# Designing a minibinder against ferredoxin

The target is ferredoxin from Sphingomonadales.

Target sequence: MKHCIDLCHDCHRVCLETLAHCLSLGGKHAEAGHINALLDCITTCSACVDLMTRNSPIHAQMCATCAEACRRCAESCEAMDDPQCRRCAEVCRACEASCREMGALAHHHA

Starting binder: SVDEVVAAMRQIMQDPDLSPEQKLDEVARIVRQFMEQNPGRDEHDYGQALVRIVQVARRLDPKLLEALLESFGRNR

Here is the predicted structure of the unmutated complex.
Amino acid sequence: MKHCIDLCHDCHRVCLETLAHCLSLGGKHAEAGHINALLDCITTCSACVDLMTRNSPIHAQMCATCAEACRRCAESCEAMDDPQCRRCAEVCRACEASCREMGALAHHHA
Amino acid sequence: SVDEVVAAMRQIMQDPDLSPEQKLDEVARIVRQFMEQNPGRDEHDYGQALVRIVQVARRLDPKLLEALLESFGRNR
């Protein structure tokens, strides 16, 4: 759990930095689909950190949602020809994998 | 500050003398000014402020966020 918390915290931070970067650039970087993917990742990663830290009984369900948000954000960032977006995609892919594993635990012997 | 931006957005959206297009134009102007006034502060804090502005825009008018993002996309 601590590893997933750390990844979500890092992903949240990088997505915030990437949001600011992309809005400042404008153009295709500020297209609604891309910005909404970043916002979804920011929201779910923040929620994941909170729920996991408190050992909330619904943290695994949030992690499953966060994994999907991270996957979509990574795909959106990978479509950009931009170093900051590439870094964001890498962090999102790592977070996606960890959150998917954490979310899968909700289906085992629940 | 972000609090001043949010207060200004609320005042604009409540102004009965502004058309919907005028409301969008003024909100977009204020948000752009905030973005241009990044004085080298921590990008994490700047990102959090932008998230707050975006969330307030969505709560004030469900279509405002989409229109703001289209405005930023067209200023290529």

All structures and binding effects described here are computed, not measured.

## Round 1

Predicted affinity is essentially flat for the binder mutations Val51Leu/Arg76Gln, so the starting sequence remains the working design. In helix 3, Val51 rests against target Ile42, and the longer leucine also reaches Leu16 and Leu19. At the binder's tip, Gln76 finds target Gly27, where arginine had no lasting partner, and binder Arg58 gains a hydrogen bond to target Asn36. Extra contacts need not improve a design.

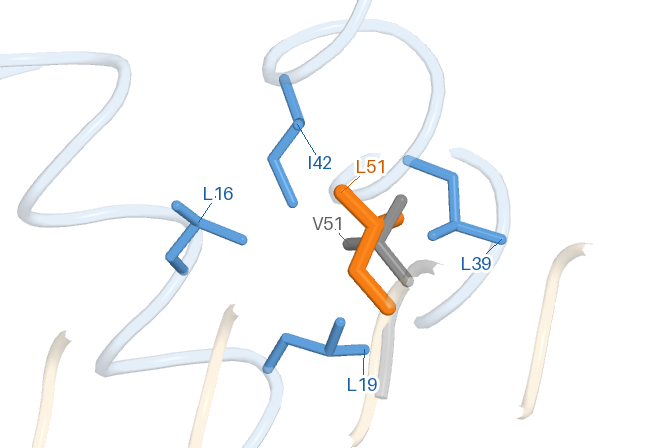
Val51Leu, with the old side chain in gray, the new one in orange, and target Leu16, Leu19, Leu39 and Ile42 in blue. Here and below, any dashes link polar atoms that lie close in one sampled model; the text follows the consensus of the predictions, so the two can differ.

## Round 2

With Glu43Met/Leu69Glu in place, predicted binding is far weaker than for the working design. No reliable pose emerges. Methionine removes a negative charge near target Glu17, which seems helpful, but glutamate puts one in helix 4, where Leu69 lay against target Ala32 and Ile35. The cost of burying charge on this nonpolar patch is a likely explanation.

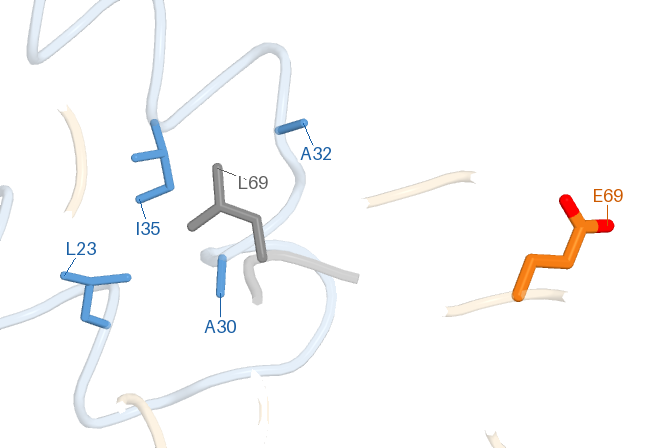
Leu69Glu, overlaid on the earlier pose, beside target Leu23, Ala30, Ala32 and Ile35.

## Round 3

Binding under Tyr46Phe/Leu69Arg is predicted to be severely impaired. The binder again cannot be placed with confidence. Tyr46, in helix 3 against target Ala20, loses only a hydroxyl, whereas Leu69 gives way to a long, charged side chain. Both this round and the previous one suggest that target Ala32 and Ile35 suit neither charge, although neither isolates position 69.

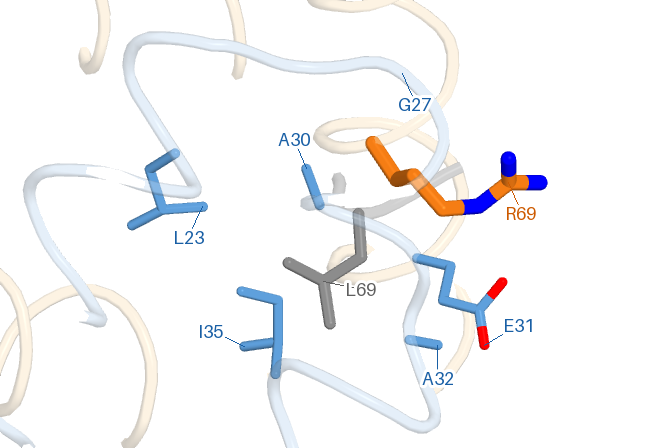
Leu69Arg near target Leu23, Ala30, Glu31, Ala32 and Ile35.

## Round 4

Predicted affinity stays about level for Val54Phe/Leu69Val, and the pair is not kept. In helix 3, Phe54 retains valine's contact with target Leu39 and adds Leu23. Val69 still meets target Ala32 and Ile35, so a smaller nonpolar residue can serve here. Binder Asp42 also comes near the like-charged target Glu17, and gains and costs may cancel.

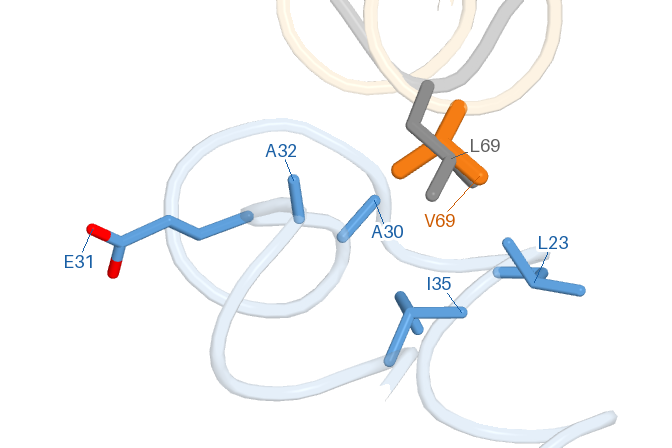
Leu69Val facing target Leu23, Ala30, Glu31, Ala32 and Ile35.

## Round 5

With His44Tyr/Leu69Ile in place, modelled binding is weaker than for the working design. Binder His44 lay against target Arg13 and Leu16, and Leu69 against target Ala32 and Ile35, but the variant has no dependable pose to compare. Tyrosine may be too bulky, or isoleucine may fit poorly despite being nonpolar.

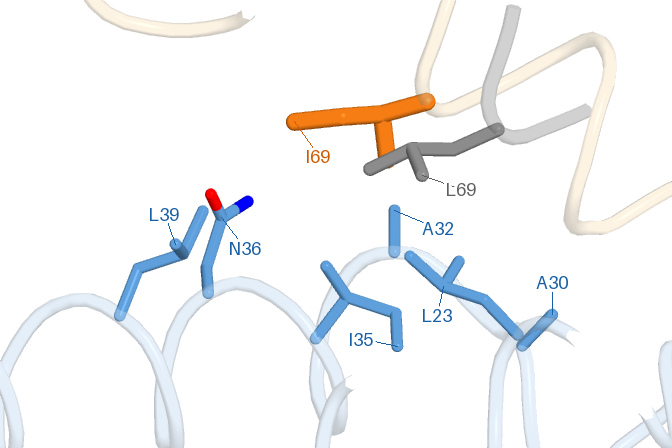
Leu69Ile among target Leu23, Ala32, Ile35, Asn36 and Leu39.

## Round 6

Binding under Met35Asn/Phe72Ala is expected to be greatly impaired. Met35 in helix 2 and Phe72 in helix 4 both lean on target Leu23, and the Phe72 backbone hydrogen-bonds to that of target Gly27. The variant's pose is uncertain, but polar asparagine and small alanine probably strip away much of the hydrophobic cover around that leucine.

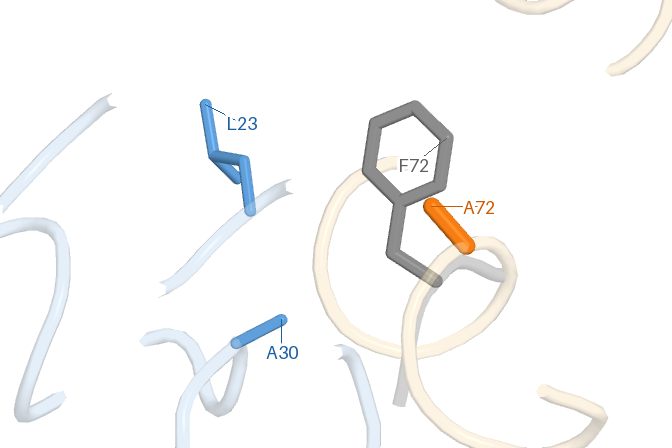
Phe72Ala beside target Leu23 and Ala30.

## Round 7

Predicted affinity rises for Phe72Ile/Gly73Ala, and this variant becomes the working design. Ile72 keeps target Leu23 and adds Ala30. Where Gly73 only grazed the target, Ala73 rests on target Ala30 and takes over the backbone hydrogen bond to Gly27. Alanine may also steady helix 4, though neither mutation can be credited alone.

The binder shifts: its Glu43 hydrogen-bonds to target Ser24, Tyr46 meets the same serine, and Val51 reaches target Leu19. Binder Met35 and His44 lose their earlier contacts.

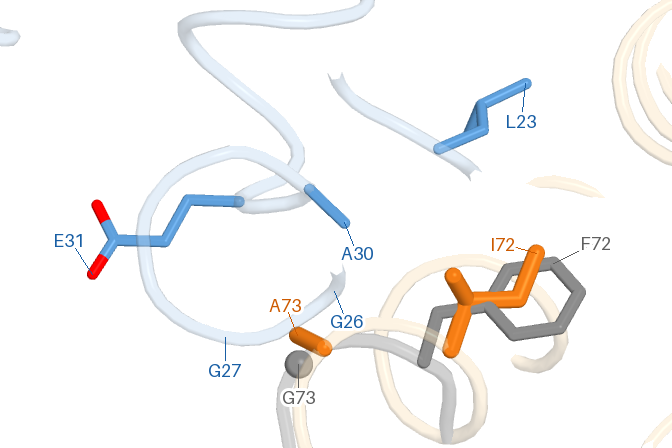
Phe72Ile/Gly73Ala with target Leu23, Gly26, Gly27, Ala30 and Glu31.

## Round 8

With Tyr46His/Asn75Tyr in place, computed binding is weaker than for the new working design. His46 meets target Ser24 just as tyrosine did. In the binder's tail, Asn75 brushed target Leu25, Gly26 and Gly27, whereas Tyr75 holds no stable contact. These small differences do not clearly explain the loss.

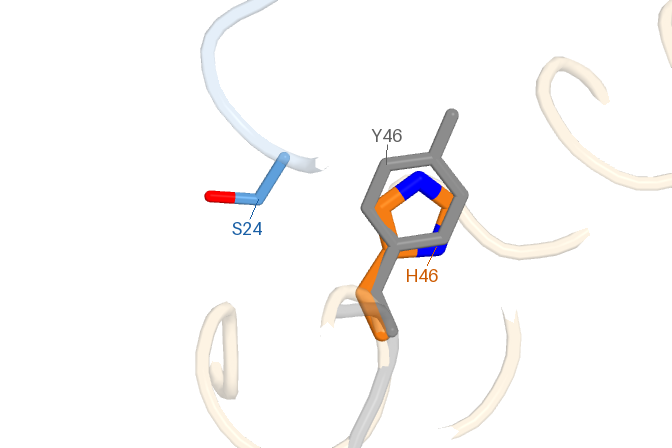
Tyr46His next to target Ser24.

## Round 9

Binding under Val56Thr/Arg58Gln is predicted to improve, and both helix 3 mutations are carried forward. Position 56 has no steady partner on the target before or after. Arg58 lay against target Leu39 and hydrogen-bonded to Thr43, while the shorter, neutral Gln58 only skims them. The contacts do not account for the gain.

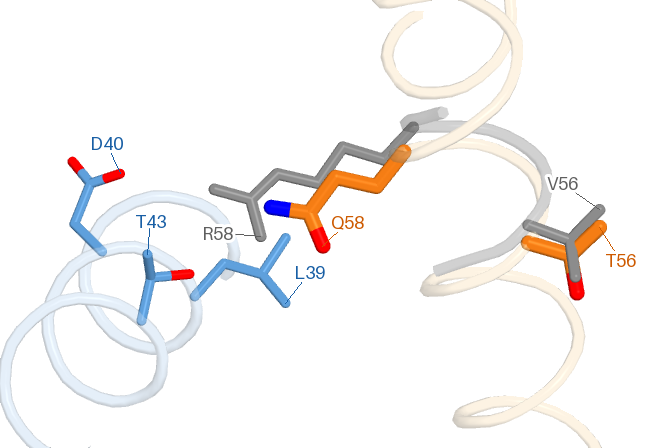
Val56Thr/Arg58Gln with target Leu39, Asp40 and Thr43.

## Round 10

Predicted affinity falls for Glu43Gln/Leu50Met, both in helix 3. Position 43 trades its hydrogen bond to target Ser24 for packing against Glu17 and Ala20, while Met50 keeps leucine's contact with target Leu23. As the binder moves, its Met35 and His44 regain contacts, Tyr46 slides from target Ser24 to Ala20, and binder Val51 leaves target Leu19 and Ala20. The lost hydrogen bond or methionine's greater flexibility may contribute.

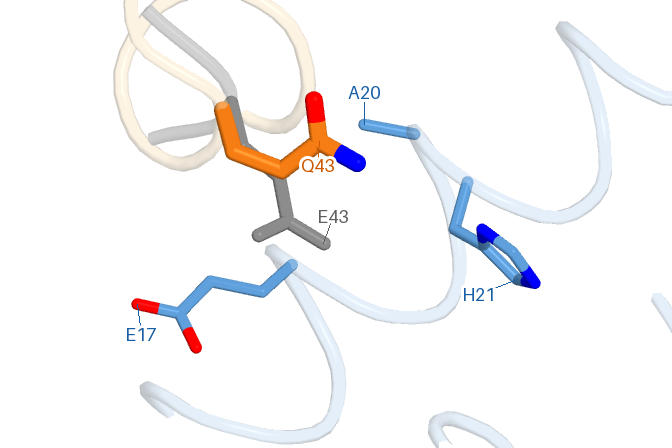
Glu43Gln near target Glu17, Ala20 and His21, with the old binder overlaid on the new pose.

## Round 11

With Leu50Val/Val54Tyr in place, predicted binding is far weaker than for the working design. No trustworthy pose is found. Both original residues touch target Leu23, and Val54 also meets target Leu39. Valine may be too short at position 50. Since position 54 accepted phenylalanine in round 4, tyrosine's hydroxyl is a likelier problem there than its ring.

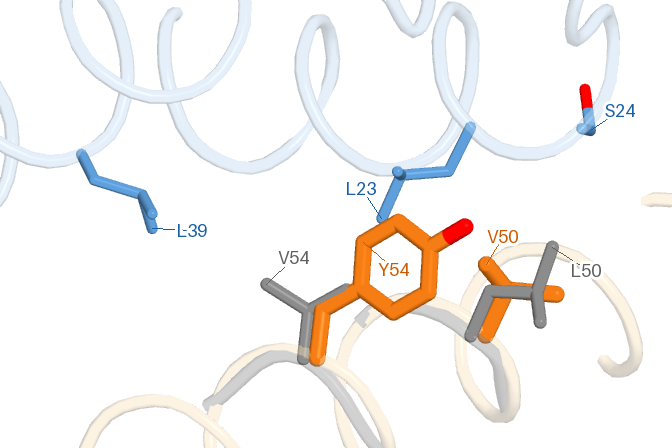
Leu50Val/Val54Tyr, overlaid on the earlier pose, with target Leu23, Ser24 and Leu39.

## Round 12

Binding under Tyr46Phe/Arg76Lys is predicted to be roughly preserved, leaving the working design unchanged. Phe46 sits against target Ser24 as tyrosine did, which suggests that the hydroxyl is dispensable. Lys76 gives up arginine's glancing contacts with target Leu25, Gly26 and Gly27 at no apparent cost.

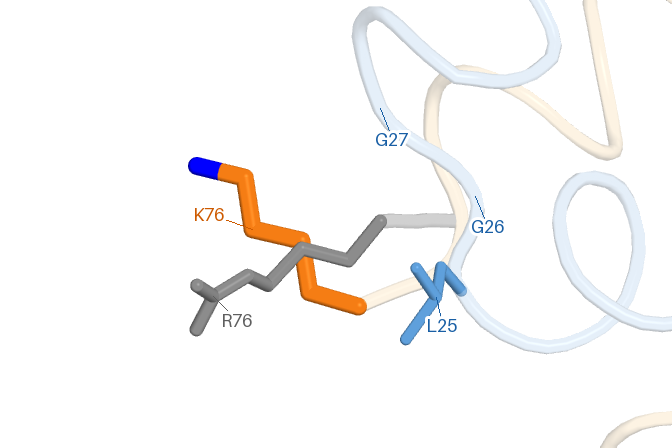
Arg76Lys near target Leu25, Gly26 and Gly27.

## Round 13

Predicted affinity goes up for Pro39Ala/Tyr46Leu, and both mutations join the working design. Position 46 moves from target Ser24 to Ala20, a natural partner for an aliphatic side chain. The binder resettles, restoring Met35 to target Leu23 and His44 to target Arg13. Binder Glu43 exchanges its hydrogen bond to target Ser24 for contact with Glu17, and binder Val51 leaves target Leu19 and Ala20. Position 39 never steadily engages the target, but replacing proline may relax its loop.

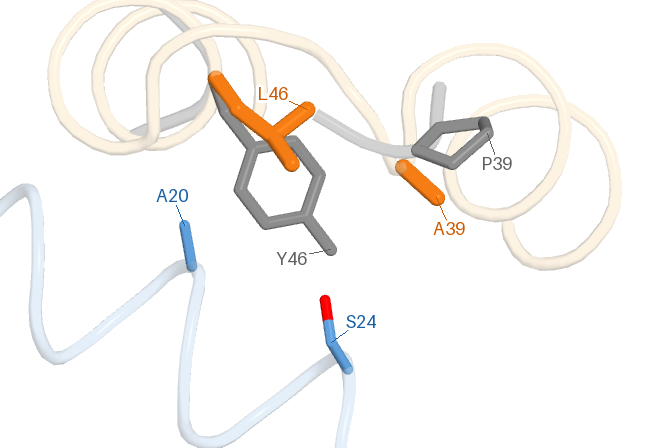
Pro39Ala/Tyr46Leu with target Ala20 and Ser24, the old binder overlaid on the new pose.

## Round 14

With Gln14Gly/Gln55Phe in place, modelled binding is much weaker than for the working design. Neither glutamine had a lasting target contact, but Phe55 in helix 3 reaches target Leu16, Leu19 and Leu39. The binder shifts, undoing the previous round's changes at its Met35, Glu43, His44 and Val51. The ring may force a poorer fit, or Gly14, still away from the interface, may destabilize helix 1.

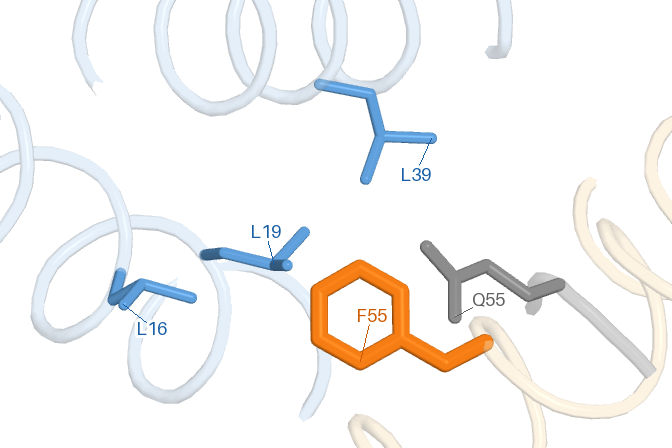
Gln55Phe against target Leu16, Leu19 and Leu39.

## Round 15

Binding under Val51Ser/Leu69Gln is predicted to be sharply impaired. Ser51 only brushes target Ile42 and the nearby leucines, losing valine's packing. Gln69 still lies against target Ala32 and Ile35, but offers them a polar amide. Both mutations plausibly weaken hydrophobic burial, and a new hydrogen bond from binder Gln58 to target Asn36 does not compensate.

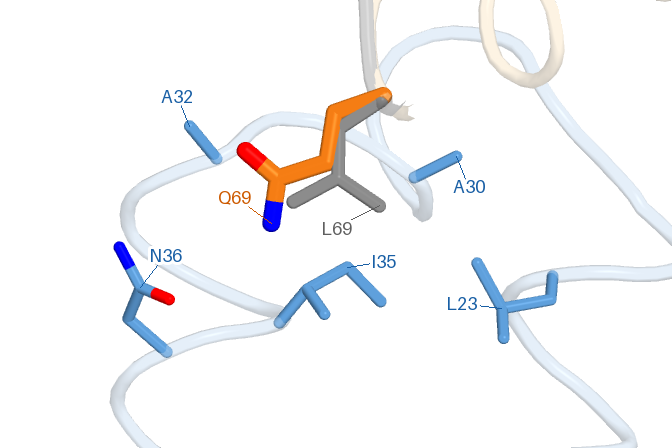
Leu69Gln among target Leu23, Ala30, Ala32, Ile35 and Asn36.

## Round 16

Predicted affinity is little changed by Glu43Phe/Ile72Phe, so the pair is not adopted. Phe43 keeps target Glu17 and adds Ala20 and His21, while binder Met35 gains target Ser24. Phe72 retains target Leu23 and makes a backbone hydrogen bond to Gly27, but both it and binder Ala73 lose target Ala30. The two mutations may be neutral or may offset each other.

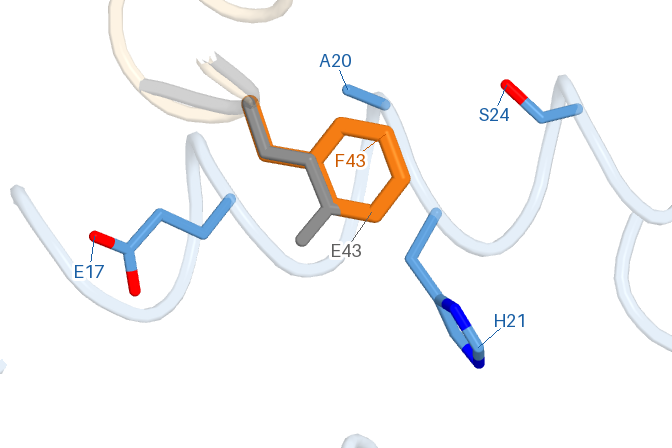
Glu43Phe beside target Glu17, Ala20, His21 and Ser24.

## The final design

The best design comes from round 13 and carries Pro39Ala/Tyr46Leu/Val56Thr/Arg58Gln/Phe72Ile/Gly73Ala. Its predicted binding is far better than that of the starting binder, and its interface is modelled with confidence.

Final binder: SVDEVVAAMRQIMQDPDLSPEQKLDEVARIVRQFMEQNAGRDEHDLGQALVRIVQTAQRLDPKLLEALLESIARNR

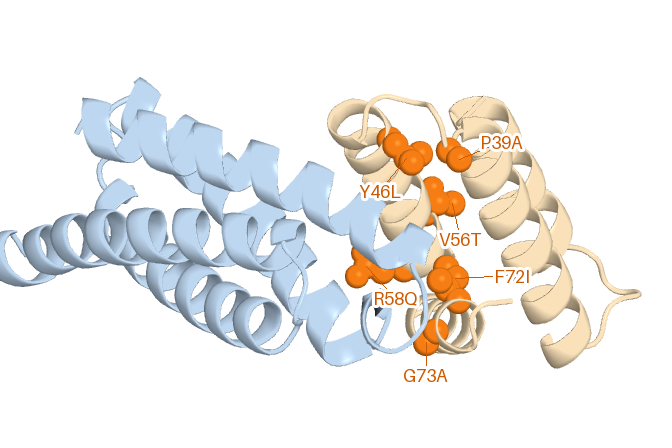
The final complex, with the target in pale blue, the binder in pale orange and side chains that differ from the start as orange spheres.

## What this target wants from a binder

The predictions favor a largely nonpolar face on binder helices 3 and 4, although paired mutations make each individual preference an inference. Helix 3 supplies aliphatic side chains: Leu46 and Leu50 cover target Ala20, Val51 meets target Ile42, and Val54 meets target Leu39. Binder Met35, Leu50 and Ile72 surround target Leu23. At the more polar edge, binder Glu43, His44 and Gln48 lie along target Arg13, Leu16 and Glu17.

In helix 4, the predictions favor leucine at position 69, with valine tolerated, against target Ala32 and Ile35. They also favor a large hydrophobic residue at 72 followed by Ala73, whose backbone hydrogen-bonds to target Gly27.

They argue against charged or polar residues at 69, serine at 51, shorter side chains around target Leu23, and pairing glycine in helix 1 with a bulky ring at 55. Matching the target's nonpolar patches appears to matter more than adding contacts.